The target is an HNH domain-containing protein.

Target sequence: MPFASTTIRDRRRAEVRRRDGDAPCALQITADCQALGGEIDYDARPPHPRSFTVDHIVSSDEALRLGWSQAEADALDNCQAACRQCNRAKSSGAKPVDPIRVSYVNPRFI

Starting antibody Fv, numbered sequentially along each chain: VH: QVQLVQSGAEVKKPGASVKVSCKASGYTFTDYDIHWVRQAPGQGLEWMGYIIPGEDDPKYNEKFRGKATMTSDTSASTAYMELSSLRSDDTAVYYCARVKDDLDVPDYWGQGTTVTVSS VL: DIVMTQSPSTLSASVGDRVTITCKASQDISNFLAWYQQKPGKAPKLLISDASTLQSGVPSRFSGSGSGTEFTLTISSLQPDDFATYFCQQDFDAPLTFGQGTKLEIK

The predicted pose of the binder on its target:
Amino acid sequence: MPFASTTIRDRRRAEVRRRDGDAPCALQITADCQALGGEIDYDARPPHPRSFTVDHIVSSDEALRLGWSQAEADALDNCQAACRQCNRAKSSGAKPVDPIRVSYVNPRFI
Amino acid sequence: QVQLVQSGAEVKKPGASVKVSCKASGYTFTDYDIHWVRQAPGQGLEWMGYIIPGEDDPKYNEKFRGKATMTSDTSASTAYMELSSLRSDDTAVYYCARVKDDLDVPDYWGQGTTVTVSS
Amino acid sequence: DIVMTQSPSTLSASVGDRVTITCKASQDISNFLAWYQQKPGKAPKLLISDASTLQSGVPSRFSGSGSGTEFTLTISSLQPDDFATYFCQQDFDAPLTFGQGTKLEIK
């Protein structure tokens, strides 16, 4: 799910890394990601599957259904680190098969 | 109306260089990455790399490192690709294409720029 | 590099036919596959992303399936506008790579 702009996405990406450090992928949906313990290569760029991306905790579609503005959906409090592979898997409706997905989410979003 | 309008066809001799432009309109230029893809006559498509407008760190397919130089001018909503030391096997149609967010594939393509390299 | 291999290279068919084009990846690419249509002298047009997600404005007679290493594009009832060359593309890892193409010709 896209951000309102590349500028906002890139700012949120910097802010998430500053807030959370080099945290593992918060989603860990795919088997490859789970096997690596959620490792993100924070220096890699797309299309690398383990590159650092920013995930909307509440998706843009769900935010729209809840009556959120785009700015509310893009707020830092609704952002977490994810690898590209998992972020894209989430966008296609996949769900993690491993219960560890809940242990690393920022408490203010749960 | 989203458009990517590329510069016109070029005929060059081996050893020359060429700079292809890709002017965007109908959307906010800095919201999308610009990818470059080439297609030699009768051949498939080859991904050359991409640039994020406003950043000066383009990412290249290793095959084209040193051959291609990608730049952008955000004030003109234009991306550029320069090809150096042209050889006859650089003869191809060169496309620019936009991608929003690193999760998507190209959705709009320029019309293509034919570069012909002949002795 | 991830090699994408399409089959067949050329397919002859008639209006109304159901056709299937296959794309194989040299490694597991999950569902990170797109399909493009290209007509002579024109840029490619995106038909399908994420192996099966039909793009806006693309007729419902087009469908995609597959995951892992084998993918198919199906046109359920060919129309005259569908005679073109079709490419698959993986976006799982750099460099992004395309299949060599399948030319769909009128019989």

All structures and changes in binding are computed predictions, not measurements.

## Trial 1

Heavy-chain Asp31Glu, Tyr50Pro and Glu55Asp with light-chain Asp91Leu are predicted to diminish binding greatly relative to the parent, the best design so far. The variant has no reliable pose. Leucine cannot keep Asp91's salt bridges to target Arg84 and Arg88, nor proline Tyr50's hydrogen bond to the target Pro46 backbone, so either may contribute. The starting design remains the parent.

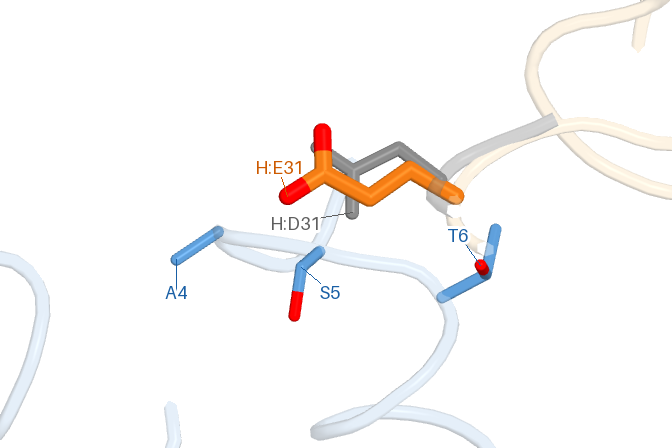
Heavy-chain Asp31Glu beside target Ser5 and Thr6, with the old side chain gray, the new one orange and target residues blue. Here and below, any dashes link polar atoms that lie close in one sampled model; the discussion ignores those that don't recur across predictions.

## Trial 2

Heavy-chain Asp31Met and Leu103Pro with light-chain Phe32Ser and Asp50Pro make a much poorer predicted binder, which cannot be placed confidently. In the parent, Leu103, Phe32 and Asp50 surround target Arg88. Losing their packing, backbone hydrogen bond and salt bridge is a plausible cause.

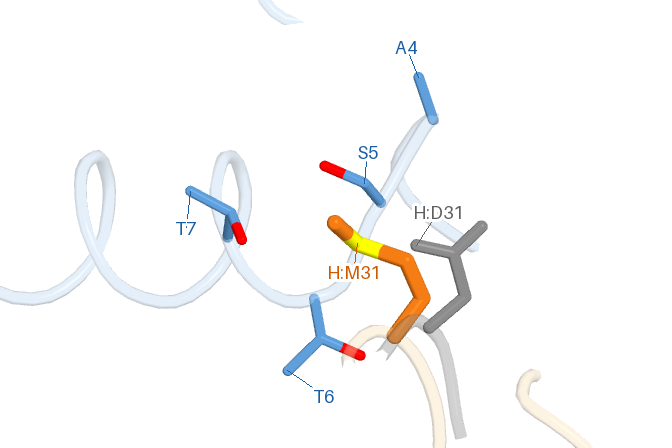
Heavy-chain Asp31Met, overlaid on the parent's pose, near target Ser5 and Thr6.

## Trial 3

Heavy-chain Asp101Tyr and Asp104Phe are predicted to diminish binding. Asp101 only grazes the target's N-terminal residues and Arg9, while Asp104 has no stable contact. The aromatic variant's pose is uncertain, and the contacts do not explain the decline.

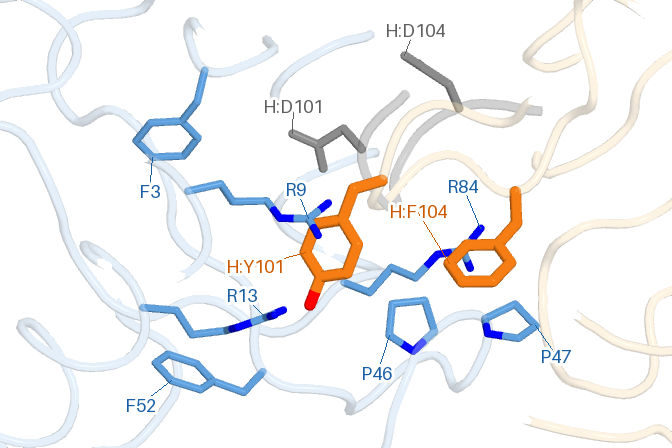
Heavy-chain Asp101Tyr and Asp104Phe, overlaid on the parent's pose, with target Arg9, Pro46 and Pro47.

## Trial 4

With heavy-chain Asp101Glu and Leu103Tyr and light-chain Phe32Glu and Asp93Thr, the design is a far poorer predicted binder. No dependable pose emerges. Glutamate removes the Phe32 ring that lies against target Gln85 and Arg88, and threonine may disturb Asp93's fit against target Pro49.

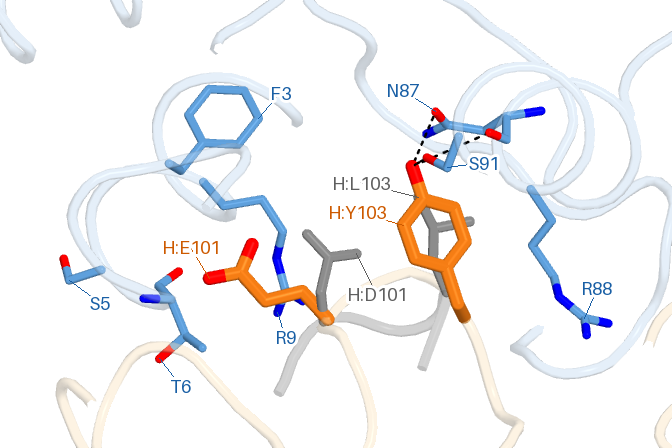
Heavy-chain Leu103Tyr and Asp101Glu with target Arg9, Asn87 and Arg88.

## Trial 5

Heavy-chain Asp31Glu and Asp101Tyr yield a poorer predicted binder. In the parent, Asp31 rests against target Ser5 and Asp101 is scarcely engaged. With the variant's position unresolved, the cause is unclear.

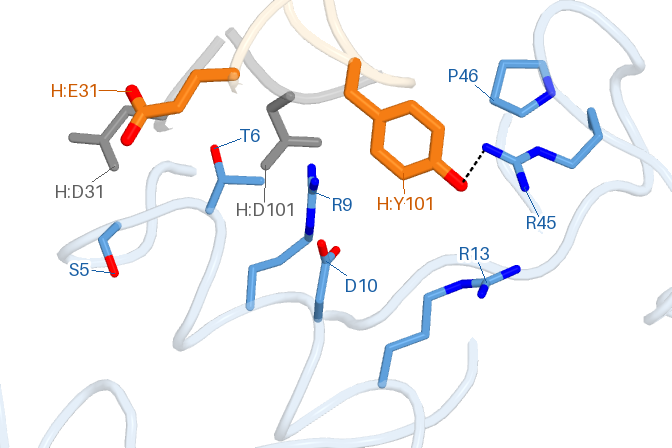
Heavy-chain Asp101Tyr and Asp31Glu with target Ser5, Thr6 and Arg9.

## Trial 6

Heavy-chain Glu55Ile and light-chain Phe92Trp leave predicted binding about the same. Isoleucine gives up a salt bridge to target Arg45 but replaces a like-charge approach to target Asp10 with packing, effects that may cancel. Tryptophan meets target Gln85 as phenylalanine does. Neither mutation is kept.

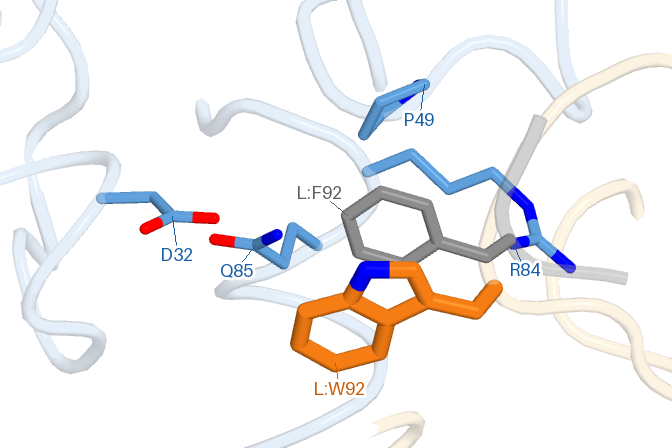
Light-chain Phe92Trp beside target Pro49, Arg84 and Gln85.

## Trial 7

Heavy-chain Asp31Lys and Tyr32Arg with light-chain Asp50Glu and Leu96Ile are predicted to diminish binding sharply. The modelled complex is unreliable. Added positive charge may suit this arginine-rich site poorly, while the light-chain mutations could upset Asp50's salt bridge to target Arg88 and Leu96's fit against target Pro47.

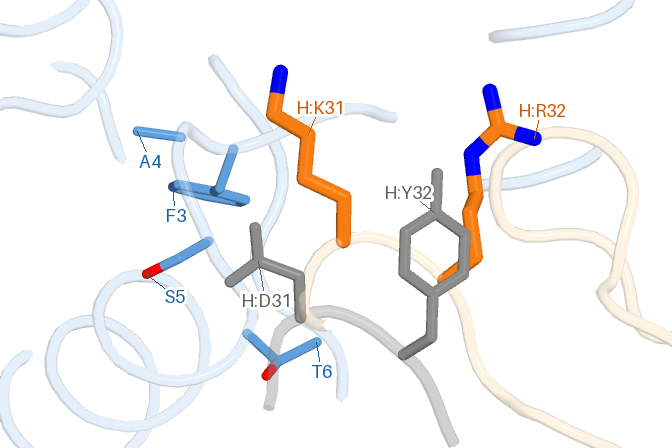
Heavy-chain Asp31Lys and Tyr32Arg near target Ser5 and Thr6.

## Trial 8

Heavy-chain Asp101Tyr, Leu103Tyr and Asp104Phe with light-chain Ser30Asp are predicted to boost binding, and this variant becomes the parent. Previously loose or unengaged positions find partners: Tyr101 lies against target Arg9, Phe104 covers target Pro46 and Pro47, and Asp30 hydrogen-bonds to target Gln85. Tyr103 keeps leucine's packing against target Arg88, though not its backbone hydrogen bond. Heavy-chain Thr30 and Asp102 lose contacts with target Thr6 and Pro46, respectively.

Aromatic faces generally suit proline rings and arginine side chains. Yet Asp101Tyr and Asp104Phe alone fare worse in trial 3, so the gain depends on adding Leu103Tyr, Ser30Asp or both.

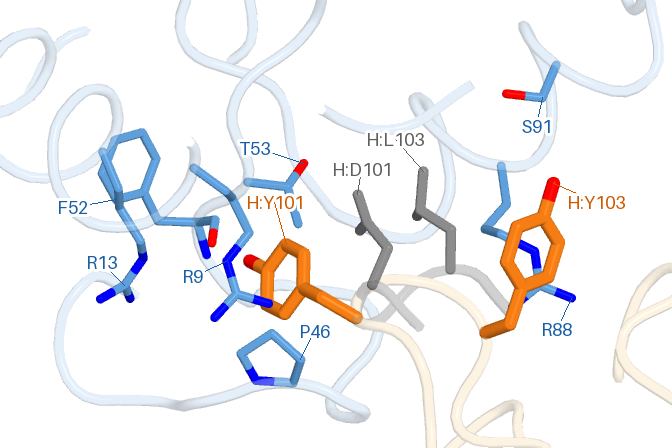
Heavy-chain Asp101Tyr and Leu103Tyr with target Arg9, Arg88 and Ser91.

## Trial 9

Light-chain Asp91His and Phe92Asn give a much poorer predicted binder with no trustworthy pose. Histidine lacks the negative charge that pairs with target Arg84 and Arg88, and asparagine lacks the ring that meets target Pro49 and Gln85. Either loss could be responsible.

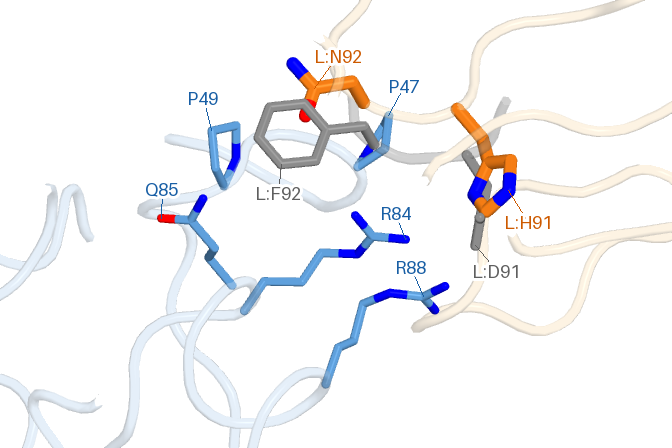
Light-chain Phe92Asn and Asp91His with target Pro49, Arg84, Gln85 and Arg88.

## Trial 10

Heavy-chain Asp33Trp and Val105Tyr make a far better predicted binder, and both are carried forward. Neither original residue has a stable contact. Trp33 now sits against target Pro46, whereas Tyr105 only brushes target Arg88. Heavy-chain Tyr50 and Tyr101 gain packing against target Pro46 and Thr6, respectively, and the heavy-chain Pro58 backbone bonds to target Arg45. Heavy-chain Lys59 no longer holds its positive charge close to that arginine. Aromatic enclosure of the proline is a likely contributor, although neither mutation is tested alone.

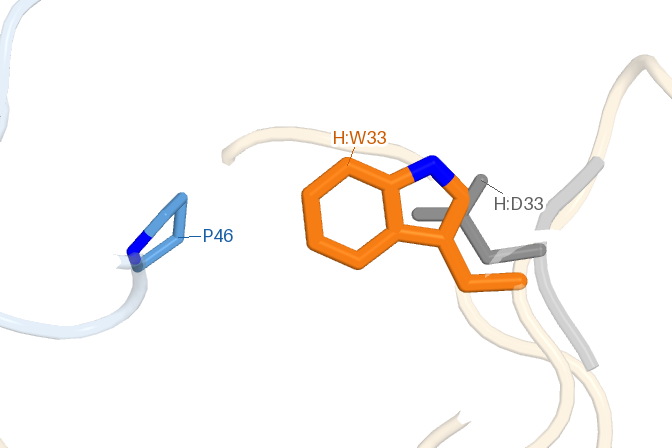
Heavy-chain Asp33Trp beside target Pro46.

## Trial 11

Heavy-chain Asp31Leu and light-chain Phe32Tyr are predicted to diminish binding greatly. In the parent, the Asp31 backbone bonds to target Thr6, and Phe32 nestles against target Arg84, Gln85 and Arg88. Leucine may suit its polar surroundings poorly, or the added hydroxyl may not fit, but the pose is too uncertain to tell.

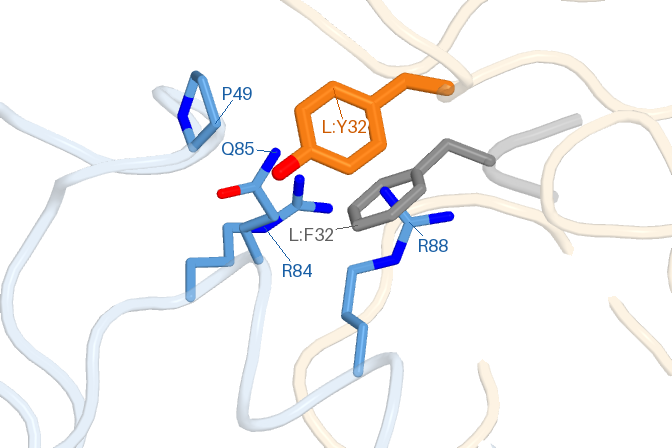
Light-chain Phe32Tyr with target Arg84, Gln85 and Arg88.

## Trial 12

Pairing heavy-chain Asp31Leu with light-chain Asp50Trp produces a much poorer predicted binder. Leu31 touches target Thr6 without the former backbone hydrogen bond, and Trp50 lies against target Arg88 and Ser91 without the salt bridge. Heavy-chain Asp102 and Tyr103 also lose contacts with that arginine. Packing appears not to compensate for the lost polar interactions.

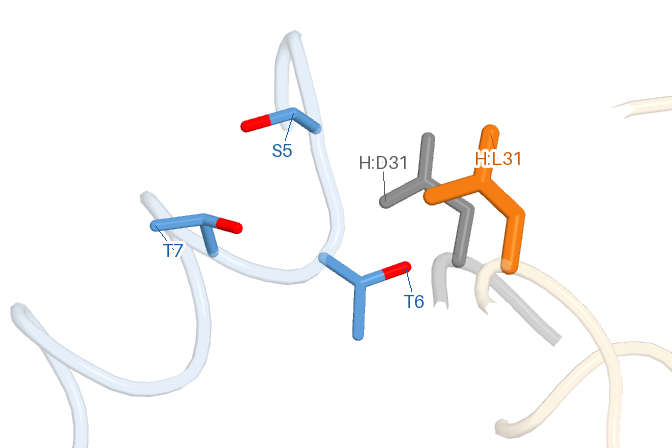
Heavy-chain Asp31Leu beside target Ser5, Thr6 and Thr7.

## Trial 13

Heavy-chain Asp31Pro, Tyr50Ala and Tyr103Leu with light-chain Phe92Tyr are predicted to diminish binding severely. The variant cannot be positioned reliably. Possible causes include removing Tyr50's ring and hydroxyl from target Pro46, losing Tyr103's hydrogen bond to target Ser91, and constraining the backbone that bonds to target Thr6.

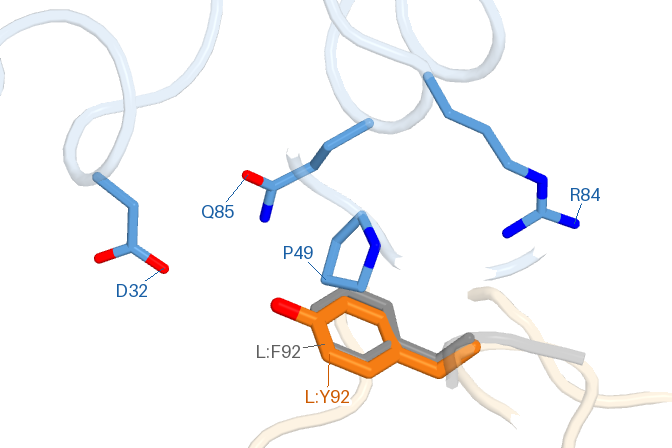
Light-chain Phe92Tyr near target Pro49, Arg84 and Gln85.

## Trial 14

The variant with heavy-chain Phe104Glu and light-chain Asp93His is a far poorer predicted binder. Phe104's packing against target Pro46, Pro47 and Arg84 gives way to a glancing contact with target Pro2, and His93 retains little of the contact with target Pro49. Heavy-chain Tyr50, Lys59 and Tyr101 lose packing too. A carboxylate probably matches the nonpolar prolines poorly, though histidine may share responsibility.

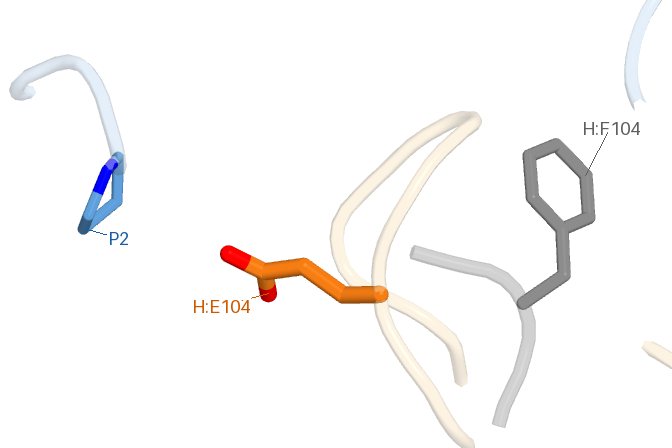
Heavy-chain Phe104Glu near target Pro2, with the parent overlaid on the variant's pose.

## Trial 15

Heavy-chain Trp33Asp and Tyr101Asp with light-chain Asp91Glu and Phe92Trp are predicted to diminish binding greatly. Both new aspartates form salt bridges with target Arg9, and Glu91 preserves those with target Arg84 and Arg88. Trp92 keeps its packing but drops a backbone bond to target Arg84. Meanwhile, heavy-chain positions 33 and 50 let go of target Pro46, suggesting that extra charge pairs cannot replace the aromatic contacts.

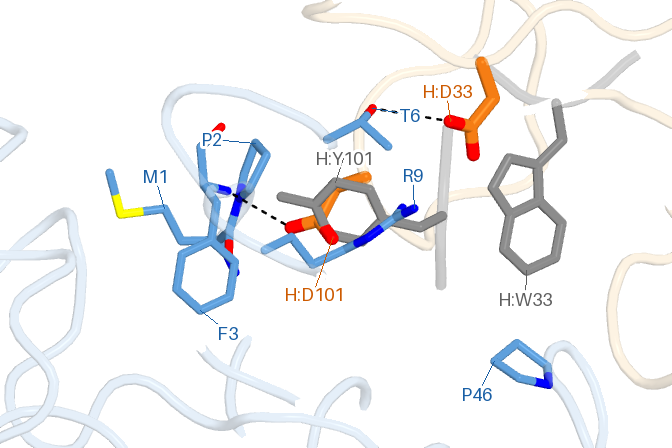
Heavy-chain Tyr101Asp and Trp33Asp with target Phe3, Arg9 and Pro46.

## Trial 16

Light-chain Phe32Ser and Asp50Glu give a much poorer predicted binder. Glu50 retains the salt bridge to target Arg88, but Ser32 hardly reaches that residue and loses the ring's contacts with target Arg84 and Gln85. Heavy-chain Pro58, Asp102 and Phe104 also lose contacts with target arginines. The missing ring seems the likelier cause, although the longer acid may contribute.

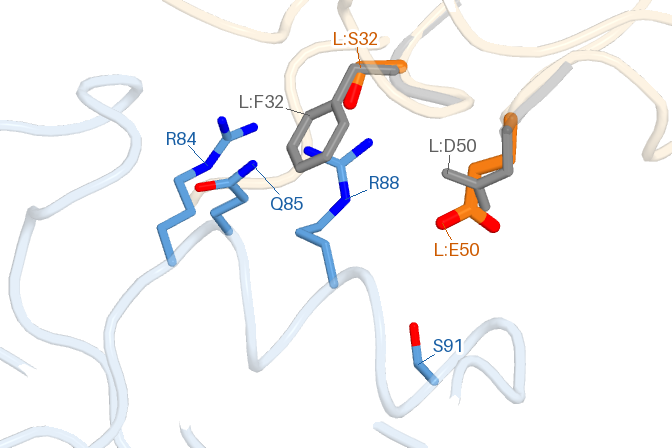
Light-chain Phe32Ser and Asp50Glu with target Arg84, Gln85 and Arg88.

## Trial 17

Heavy-chain Asp31Glu and Glu55Thr are predicted to boost binding, and both are kept. Glu31 retains the backbone bond to target Thr6, adds hydrogen bonds to that residue's side chain and backbone, and rests against both it and target Ser5. Heavy-chain Lys100 also bonds to the threonine, while heavy-chain Phe104 loses contact with target Arg84. Position 55 has no stable contact before or after. Glutamate's longer reach may explain the gain, but trials 1 and 5 suggest that any benefit depends on the accompanying residues.

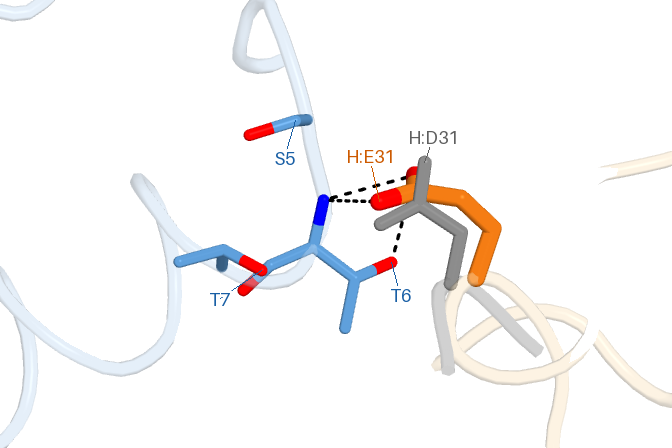
Heavy-chain Asp31Glu beside target Ser5, Thr6 and Thr7.

## Final design

The best design overall comes from trial 17: VH: QVQLVQSGAEVKKPGASVKVSCKASGYTFTEYWIHWVRQAPGQGLEWMGYIIPGTDDPKYNEKFRGKATMTSDTSASTAYMELSSLRSDDTAVYYCARVKYDYFYPDYWGQGTTVTVSS VL: DIVMTQSPSTLSASVGDRVTITCKASQDIDNFLAWYQQKPGKAPKLLISDASTLQSGVPSRFSGSGSGTEFTLTISSLQPDDFATYFCQQDFDAPLTFGQGTKLEIK

It is a far better predicted binder than the start. It carries heavy-chain Asp31Glu, Asp33Trp, Glu55Thr, Asp101Tyr, Leu103Tyr, Asp104Phe and Val105Tyr, plus light-chain Ser30Asp.

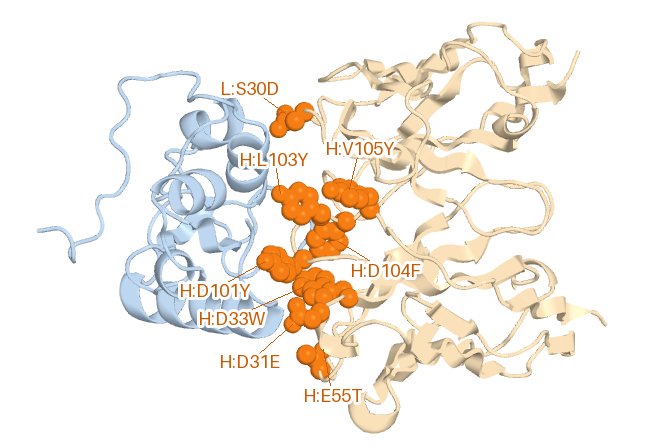
The final complex, with the target pale blue, the binder pale orange and side chains that differ from the start as orange spheres.

## What the predictions favor

The predictions favor aromatic side chains at heavy-chain 33, 50 and 104 around the target's Pro46 and Pro47 loop, with heavy-chain Tyr101 against target Thr6 and Arg9. The target helix bearing Arg84 and Arg88 suits acids alongside rings: light-chain Asp50 and Asp91 supply salt bridges, while light-chain Phe32 and Phe92 and heavy-chain Tyr103 supply packing. Heavy-chain Glu31 and light-chain Asp30 add hydrogen bonds to target Thr6 and Gln85, respectively.

Because the mutations come in groups, individual preferences remain inferences. The predictions argue against neutralizing light-chain Asp50 or Asp91, placing nonpolar or positive residues at heavy-chain 31, and exchanging interface rings for small or charged side chains, even where new salt bridges form.